# Editing a minibinder against an Aha1-like domain protein

The target is an Activator of Hsp90 ATPase homologue 1/2-like C-terminal domain-containing protein from Actinomycetota.

Target sequence: MCNSMVAYPLRLRNRAVALRMRAMHIEKHVVLAAAPDEAWAVVVDFASWFCHAADMGAIKPGARIQFSWEDGTTRAAVFEDVDVPRFLAFRWLPFARDEHGDPIPRPQARVEITLTAVDEGSEMHVVERRLDGALAGAIA

Starting binder: MKVKVYARYKKEDGEVILRTKAIITDDDGNKVIRYVEKRFPSDDKKNLKNILQYVMNTSPRYEDAEEDEAEVEEEN

Modelled complex:
Amino acid sequence: MCNSMVAYPLRLRNRAVALRMRAMHIEKHVVLAAAPDEAWAVVVDFASWFCHAADMGAIKPGARIQFSWEDGTTRAAVFEDVDVPRFLAFRWLPFARDEHGDPIPRPQARVEITLTAVDEGSEMHVVERRLDGALAGAIA
Amino acid sequence: MKVKVYARYKKEDGEVILRTKAIITDDDGNKVIRYVEKRFPSDDKKNLKNILQYVMNTSPRYEDAEEDEAEVEEEN
């Protein structure tokens, strides 16, 4: 959902050529056929759609989550803001880890997820933007 | 690189048709627009995760990348 397969593509961790990641902005709008309470339950069940496993406790500011994928890669994030069932923000921590546990440097980025009631159910709005000092891209 | 995706559904004949518009803007400001349609067999709630998985994990990139190793300084 928020960016693991897109903003965190495994190909970048294997690169022999150092790719300077430019400021990256990802914005998605998805209409879901469920009211916000029902959509929220699916959205926060990250292992059902985003990753292979999600290790987390309660979703609240400051709480940590670790995502795992089938290739053994992991990455952690920290929740920054939560307003159930409407809004979730988290920040990627700087490193992913490969299947051997070795760190793969990654820039920090903030992800914001908003659920809004609409006639068809919910609109899910996801924005991911980098937090490094060179990020000039504004969130639209 | 910027990626903006809009996905909306329509119910038709007991199926859900998901229409996705992706606007991909490279670092030079060039834009590519892609449209994709995907059918799901019913509109029940268990399709919700399948739709979410599809939209969030299927990101259209115009250079999905094997090239990355040669000399990609570009765009993504």

All structures and effects described here come from a structural model and are likely but untested predictions.

## Trial 1: Y6T, A7L, D27W and L48W

Together, Y6T, A7L, D27W and L48W made a much poorer predicted binder than the starting design, the first baseline. The model found no reliable pose. In the baseline, the binder's first strand paired with a target strand, with Y6 against target H29 and A7 against target V30. Binder D27 formed a salt bridge with target R22, and helix residue L48 met target L32 and V42. Crowding or the lost charge could have been responsible.

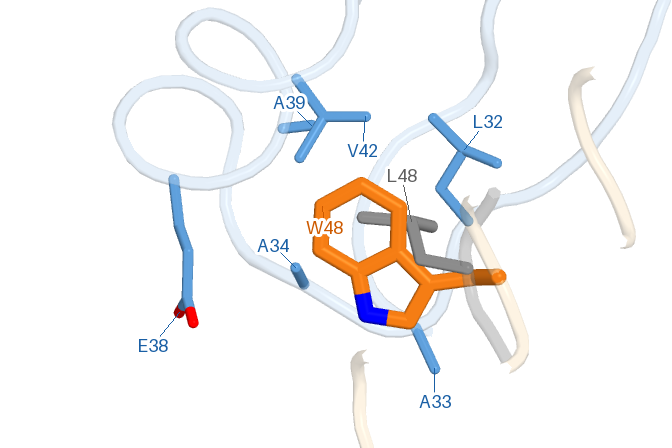
L48W near target L32, A33, A34 and V42, with the old side chain gray, the new one orange and target residues blue. Each close-up shows one of several predicted models, with close polar atoms joined by dashes; some don't hold up in repeat predictions, and the text doesn't count them.

## Trial 2: Y6I, L52A, N57F and T58R

The predicted effect of Y6I, L52A, N57F and T58R was strongly negative, and the pose was uncertain. On the binder's first helix, L52 had nestled among target V43, W49 and M124, and N57 had hydrogen-bonded to the backbone of target W49. Alanine fills less space and phenylalanine has no side-chain donor, so either could have contributed.

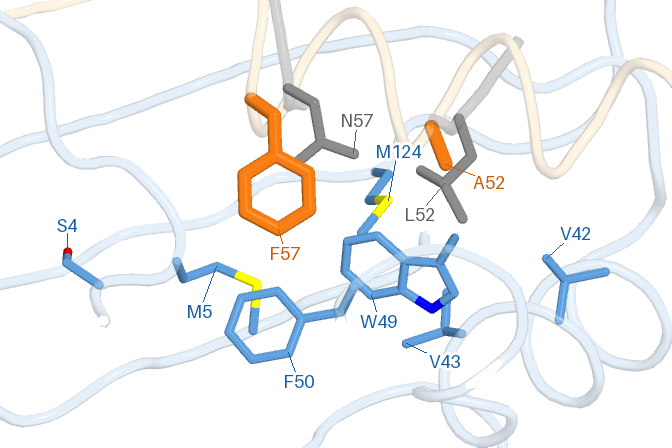
N57F and L52A with target V43, W49, F50 and M124.

## Trial 3: V3I and L48I

With V3I and L48I, the design came out ahead in the prediction and became the baseline. Binder position 3, on the first strand, kept its backbone hydrogen bonds to target H25 and E27. I48 still met target L32 and V42 and also reached A33 and A34. The pose shifted, bringing binder M1 against target L19 and binder K49 against target S48. A closer hydrophobic fit may explain the gain, though neither edit was tested alone.

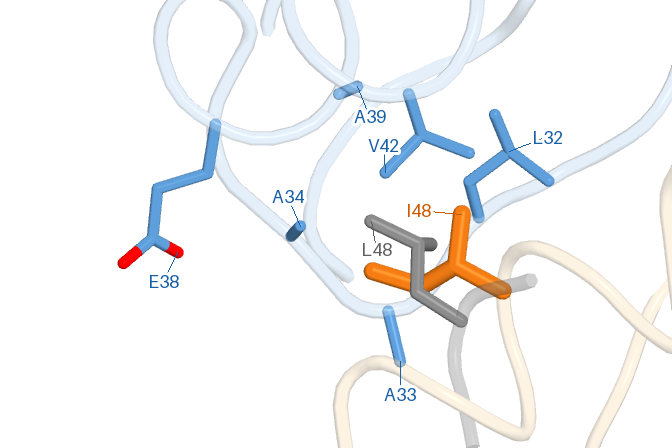
L48I beside target L32, A33, A34 and V42.

## Trial 4: A7L and E75R

A7L and E75R were expected to hurt badly, and no dependable pose emerged. Binder E75 had no lasting target contact, whereas A7 hydrogen-bonded through its backbone to target H29 and V31 and faced V30. That makes A7L the likelier cause: the paired strands may leave little room for leucine.

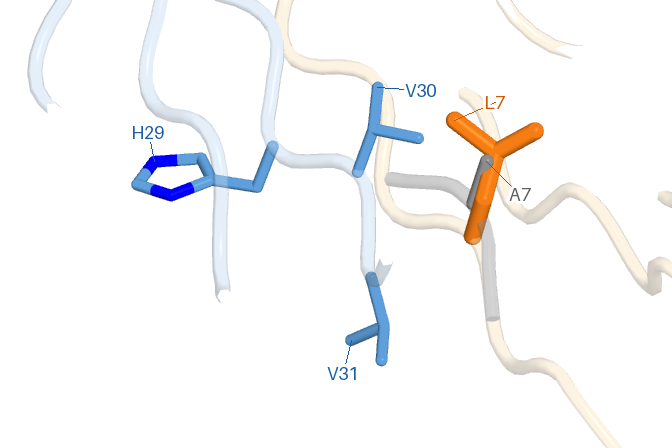
A7L opposite target H29, V30 and V31.

## Trial 5: K4P and E73S

The variant with K4P and E73S fell far behind in the prediction. The model could not place it convincingly. Binder E73 had made no steady contact, but K4 lay against target E27, within the pairing strand. Proline lacks a backbone NH and fits poorly in a sheet, so it probably disrupted that strand.

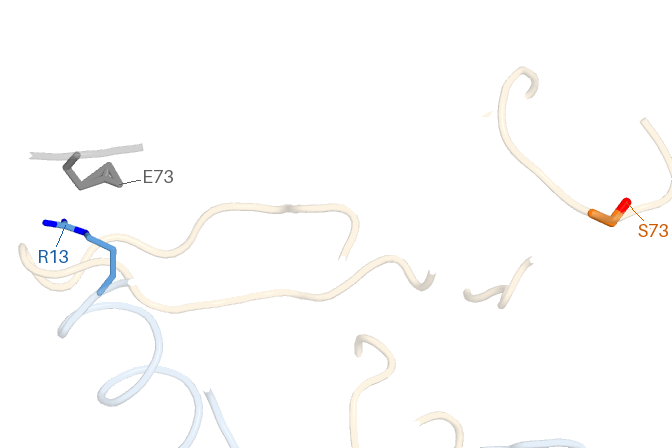
E73S near target R13, with the variant laid onto the earlier design's pose.

## Trial 6: I48L and E73N

I48L and E73N left predicted binding about the same, and the baseline stayed. Binder L48 touched the same target residues as isoleucine had (L32, A33, A34 and V42), while position 73 stayed out of contact. Either side chain appears to suit this hydrophobic patch, which suggests that V3I mattered more in trial 3.

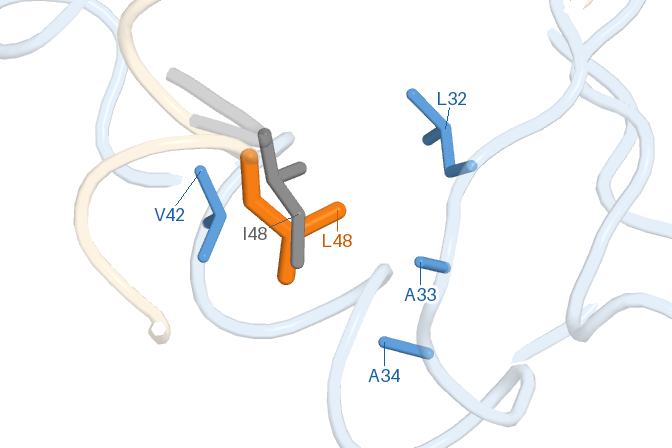
I48L with target L32, A33, A34 and V42.

## Trial 7: I3L and R8L

Combining I3L with R8L gave a much poorer predicted binder. Binder L3 retained the backbone bonds and touched target I26, but position 8 lost its contact with target V31. Both edits lie in the pairing strand. Leucine favors strands less than isoleucine does, and R8L removes a charge, but the contacts do not fully explain so large a drop.

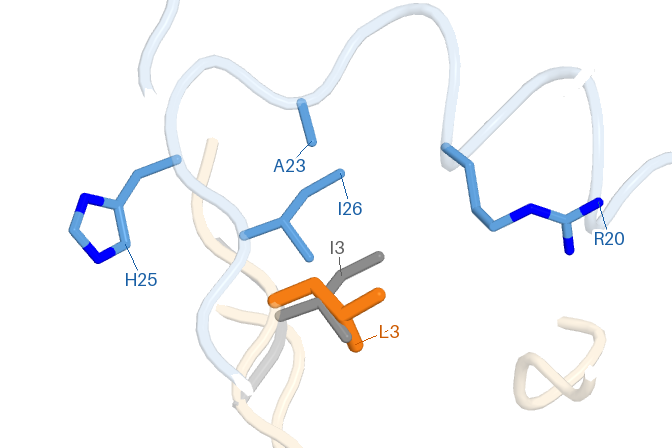
I3L among target R20, A23, H25 and I26.

## Trial 8: K49A, S59E, R61Y and E74I

The predicted effect of K49A, S59E, R61Y and E74I was positive, and all were carried into the new baseline. In the loop after the binder's first helix, S59 had touched target Y8. Glutamate instead lay against target A16 and formed salt bridges with target R20 and K28. Binder A49 still met target S48, Y61 gave up arginine's contact with target A16, and position 74 remained out of contact.

Elsewhere, binder I3 reached target L19 and A23, and binder R8 exchanged its contact with target V31 for a salt bridge to E120. Placing an acid between basic target residues is an appealing explanation, but no variant isolated it.

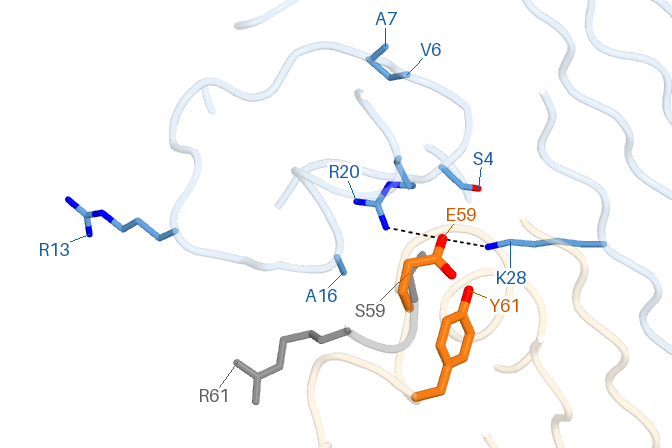
S59E and R61Y with target R13, A16, R20 and K28.

## Trial 9: I24L and I48L

I24L and I48L came out behind in the prediction. Binder position 48 kept its contacts with target L32 and V42, but L24, on the second strand, only grazed target L19, where isoleucine had rested firmly. Binder N57 lost its hydrogen bond, and E59 lost its bridge to target K28. Since I48L looked harmless in trial 6, I24L is the likelier cause.

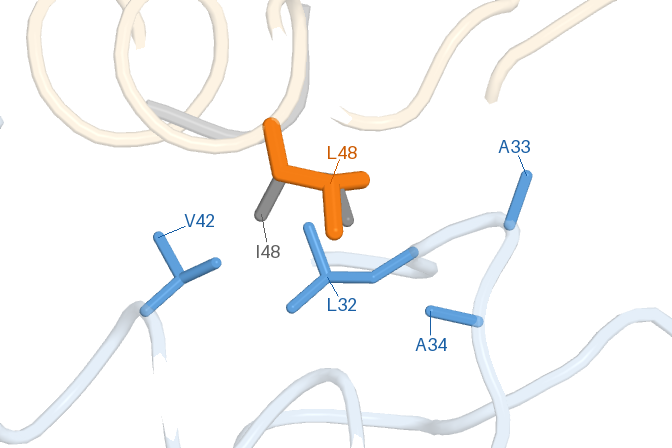
I48L next to target L32, A33, A34 and V42.

## Trial 10: I3V, Y6I, I48L and A49R

I3V, Y6I, I48L and A49R were expected to hurt considerably. Binder V3 held the backbone pairing but no longer reached target L19, A23 or I26, while the other edited positions kept their partners. Binder R8 and Y9 also lost side-chain contacts with target E120. A looser fit at both ends of the strand may account for the decline.

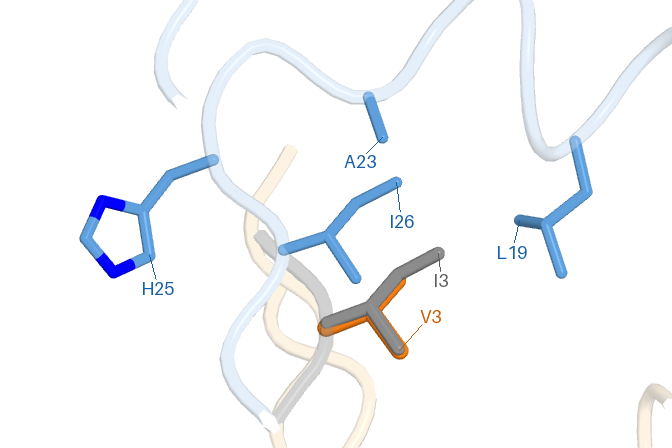
I3V facing target L19, A23, H25 and I26.

## Trial 11: Y6E, A49S, L52P and E59D

The design carrying Y6E, A49S, L52P and E59D was a poorer predicted binder. Binder E6 hardly reached target H29, and the shorter D59 bridged to target R20 but not K28. Binder S49 and P52 kept their contacts, although proline tends to strain a helix. Binder A7 also lost its backbone bond to target V31, so several small losses may have added up.

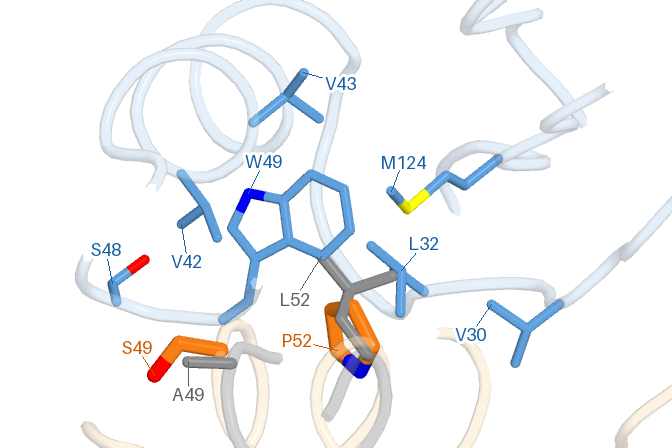
L52P and A49S with target L32, S48, W49 and M124.

## Trial 12: I23T and P60A

For I23T and P60A, the predicted effect was strongly negative. Neither binder position had been in steady contact with the target. A60, in the second helix, now touched target L12, while binder N57 lost its bond to target W49. The contacts explain little here. Threonine may have weakened the binder's second strand, or removing proline may have loosened the nearby loop.

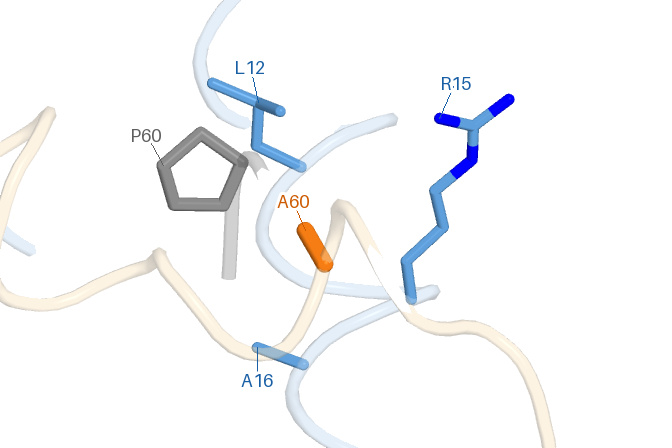
P60A near target L12, R15 and A16, with the old binder laid onto the new pose.

## Trial 13: A7P, L52P, Q53E and Y62F

A7P, L52P, Q53E and Y62F put the design far behind in the prediction. No trustworthy pose remained. Binder L52 and Q53 had both touched target W49, and Y62 had rested against target R15 and L19. Because a pose survived L52P in trial 11, suspicion falls on A7P, which removes a backbone NH from the strand pairing.

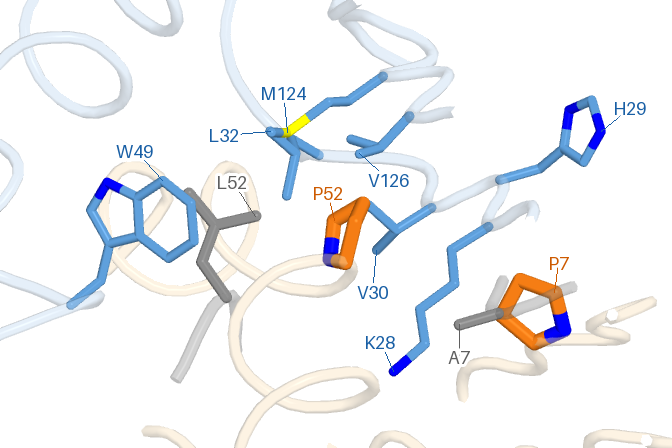
L52P and A7P near target H29, V30, L32 and W49, with the variant laid onto the earlier design's pose.

## Trial 14: K2R, K4Q, I24T and M56L

K2R, K4Q, I24T and M56L were expected to hurt. Binder R2 gained a salt bridge to target E27, as Q4 largely withdrew from that residue. L56 preserved methionine's contacts with target K28, W49, M124 and V126, but not its backbone bond to target S4. Both T24 and I3 of the binder lost touch with target L19, again suggesting that hydrophobic cover there matters.

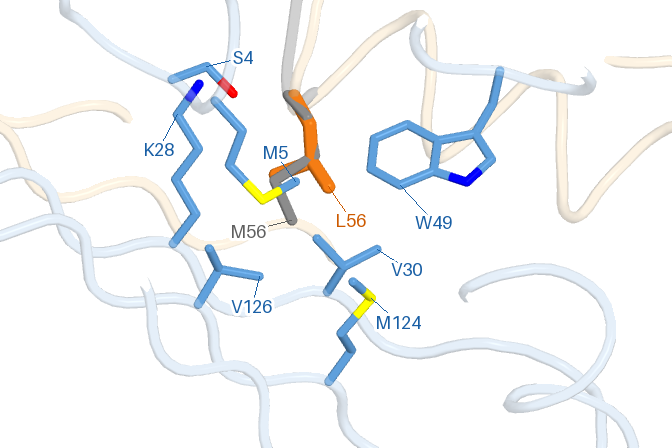
M56L among target S4, K28, W49, M124 and V126.

## Trial 15: M1L, Y6M, I51K and E59H

A much poorer predicted binder resulted from M1L, Y6M, I51K and E59H. Binder L1 kept its contacts and added target A23, and M6 still met target H29. H59, however, lost the salt bridges to target R20 and K28. I51K put a charge in a helix position that had lightly touched the hydrophobic target residues V30 and L32. These last two edits seem the likelier costs.

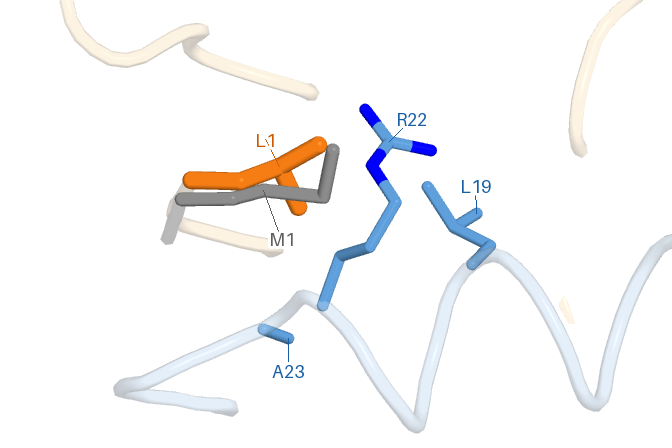
M1L beside target L19, R22 and A23.

## Trial 16: I3V, Y6I, E59S and Y62L

The prediction placed I3V, Y6I, E59S and Y62L far behind the baseline. As in trial 10, binder V3 lost its side-chain contacts while I6 stayed against target H29. Binder S59 made no lasting contact, and L62 kept target L19 but lost R15. Grip on the target helix spanning R15 to R20 thus appeared to weaken at several points.

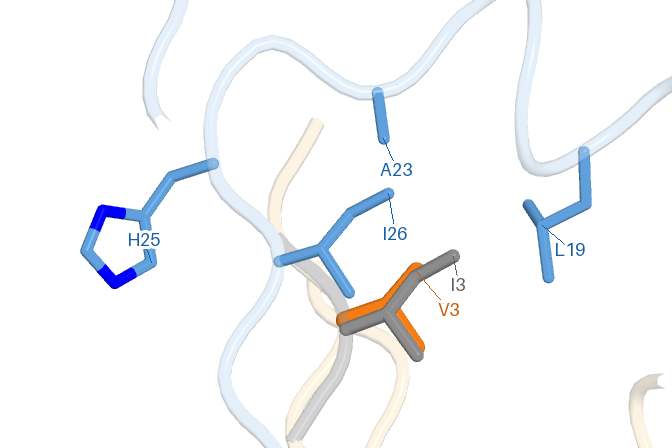
I3V with target L19, A23, H25 and I26.

## Trial 17: I3Y and E63D

I3Y with E63D had a large negative predicted effect. Binder Y3 kept the backbone bonds and target I26 but lost L19 and A23, perhaps because its ring fits that space poorly. In the binder's second helix, the shorter D63 lost glutamate's hydrogen bond to target N14. Binder Y9 also parted from target E120.

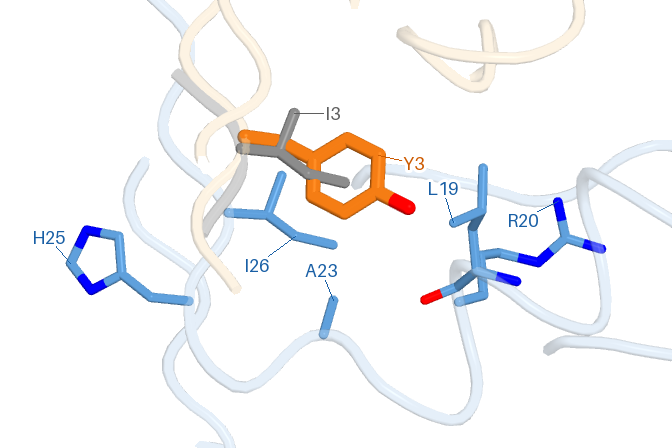
I3Y among target L19, A23, H25 and I26.

## Trial 18: T58A and P60A

T58A and P60A yielded a poorer predicted binder. Binder position 58 lost its faint contacts with target R20 and K28, while A60 settled against target L12, R15 and A16. As in trial 12, binder N57 lost its bond to target W49. Proline may therefore help by shaping the neighboring loop, though P60A was never tested alone.

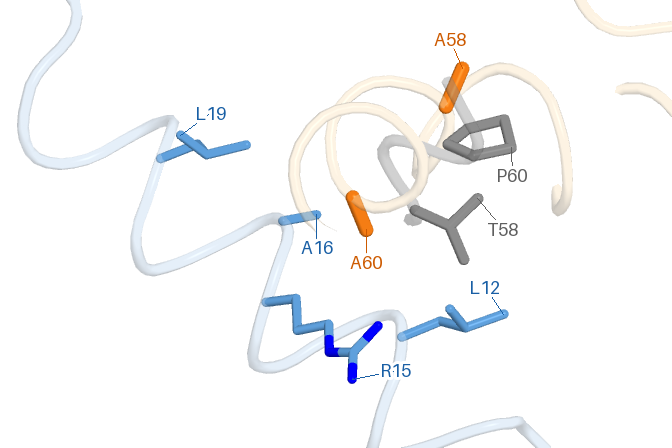
P60A and T58A near target L12, R15, A16 and L19, with the old binder laid onto the new pose.

## Trial 19: V5D, Y6Q, E59I and Y62L

V5D, Y6Q, E59I and Y62L were expected to hurt severely. Binder D5 kept its backbone bonds and gained a salt bridge to target K28, and Q6 still met target H29. Binder I59 lost the bridges to target R20 and K28, however, and L62 only brushed target L19. The new bridge seemingly could not offset these losses, and aspartate is also a poor strand former.

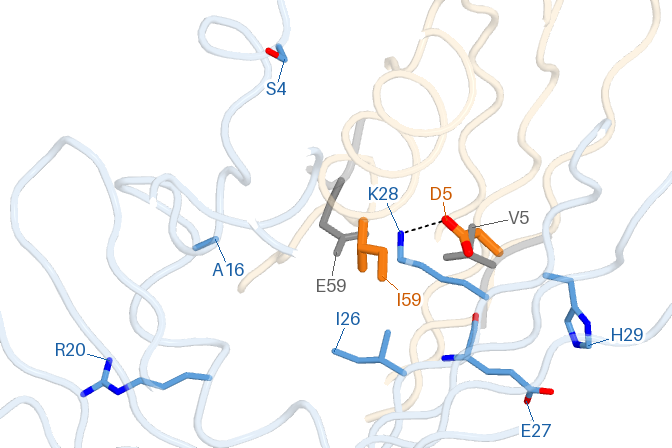
E59I and V5D with target A16, R20, E27 and K28.

## The final design

The best design was the one from trial 8, carrying V3I, L48I, K49A, S59E, R61Y and E74I. It was a far better predicted binder than the start, with a confidently modelled interface.

Final binder: MKIKVYARYKKEDGEVILRTKAIITDDDGNKVIRYVEKRFPSDDKKNIANILQYVMNTEPYYEDAEEDEAEVEIEN

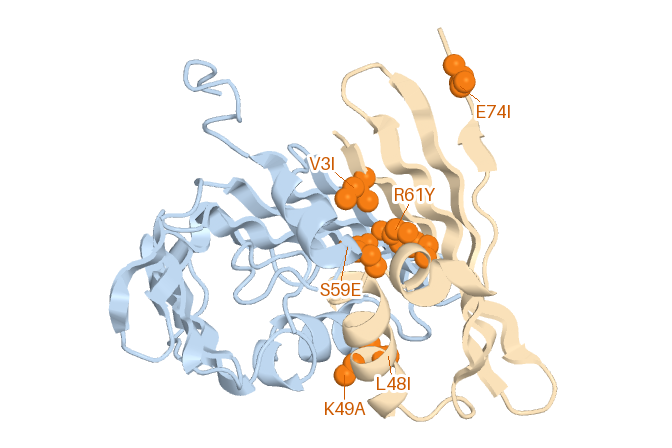
The whole final complex, with the target pale blue, the binder pale orange and side chains that differ from the start as orange spheres.

## What this target wants from a binder

The predictions favored an unbroken binder strand, with positions 3, 5 and 7 bonded through the backbone to target H25, E27, H29 and V31. Isoleucine suited position 3, reaching target L19, A23 and I26, and small alanine suited position 7. At the strand's far end, binder R8 and Y9 engaged target E120.

On the binder's first helix, they favored hydrophobic side chains: isoleucine or leucine at 48 against target L32 and V42, with L52 and M56 against target W49 and M124. Beyond it, the best design placed glutamate at 59 between target R20 and K28. Binder I24 and Y62 covered target L19, while N57 and E63 hydrogen-bonded to target W49 and N14.

The predictions disfavored designs with proline in the pairing strand or first helix, leucine at 7, a replacement for I3, I24 or P60, or a shorter or uncharged residue at 59. Because edits always came in groups, each of these preferences is an inference.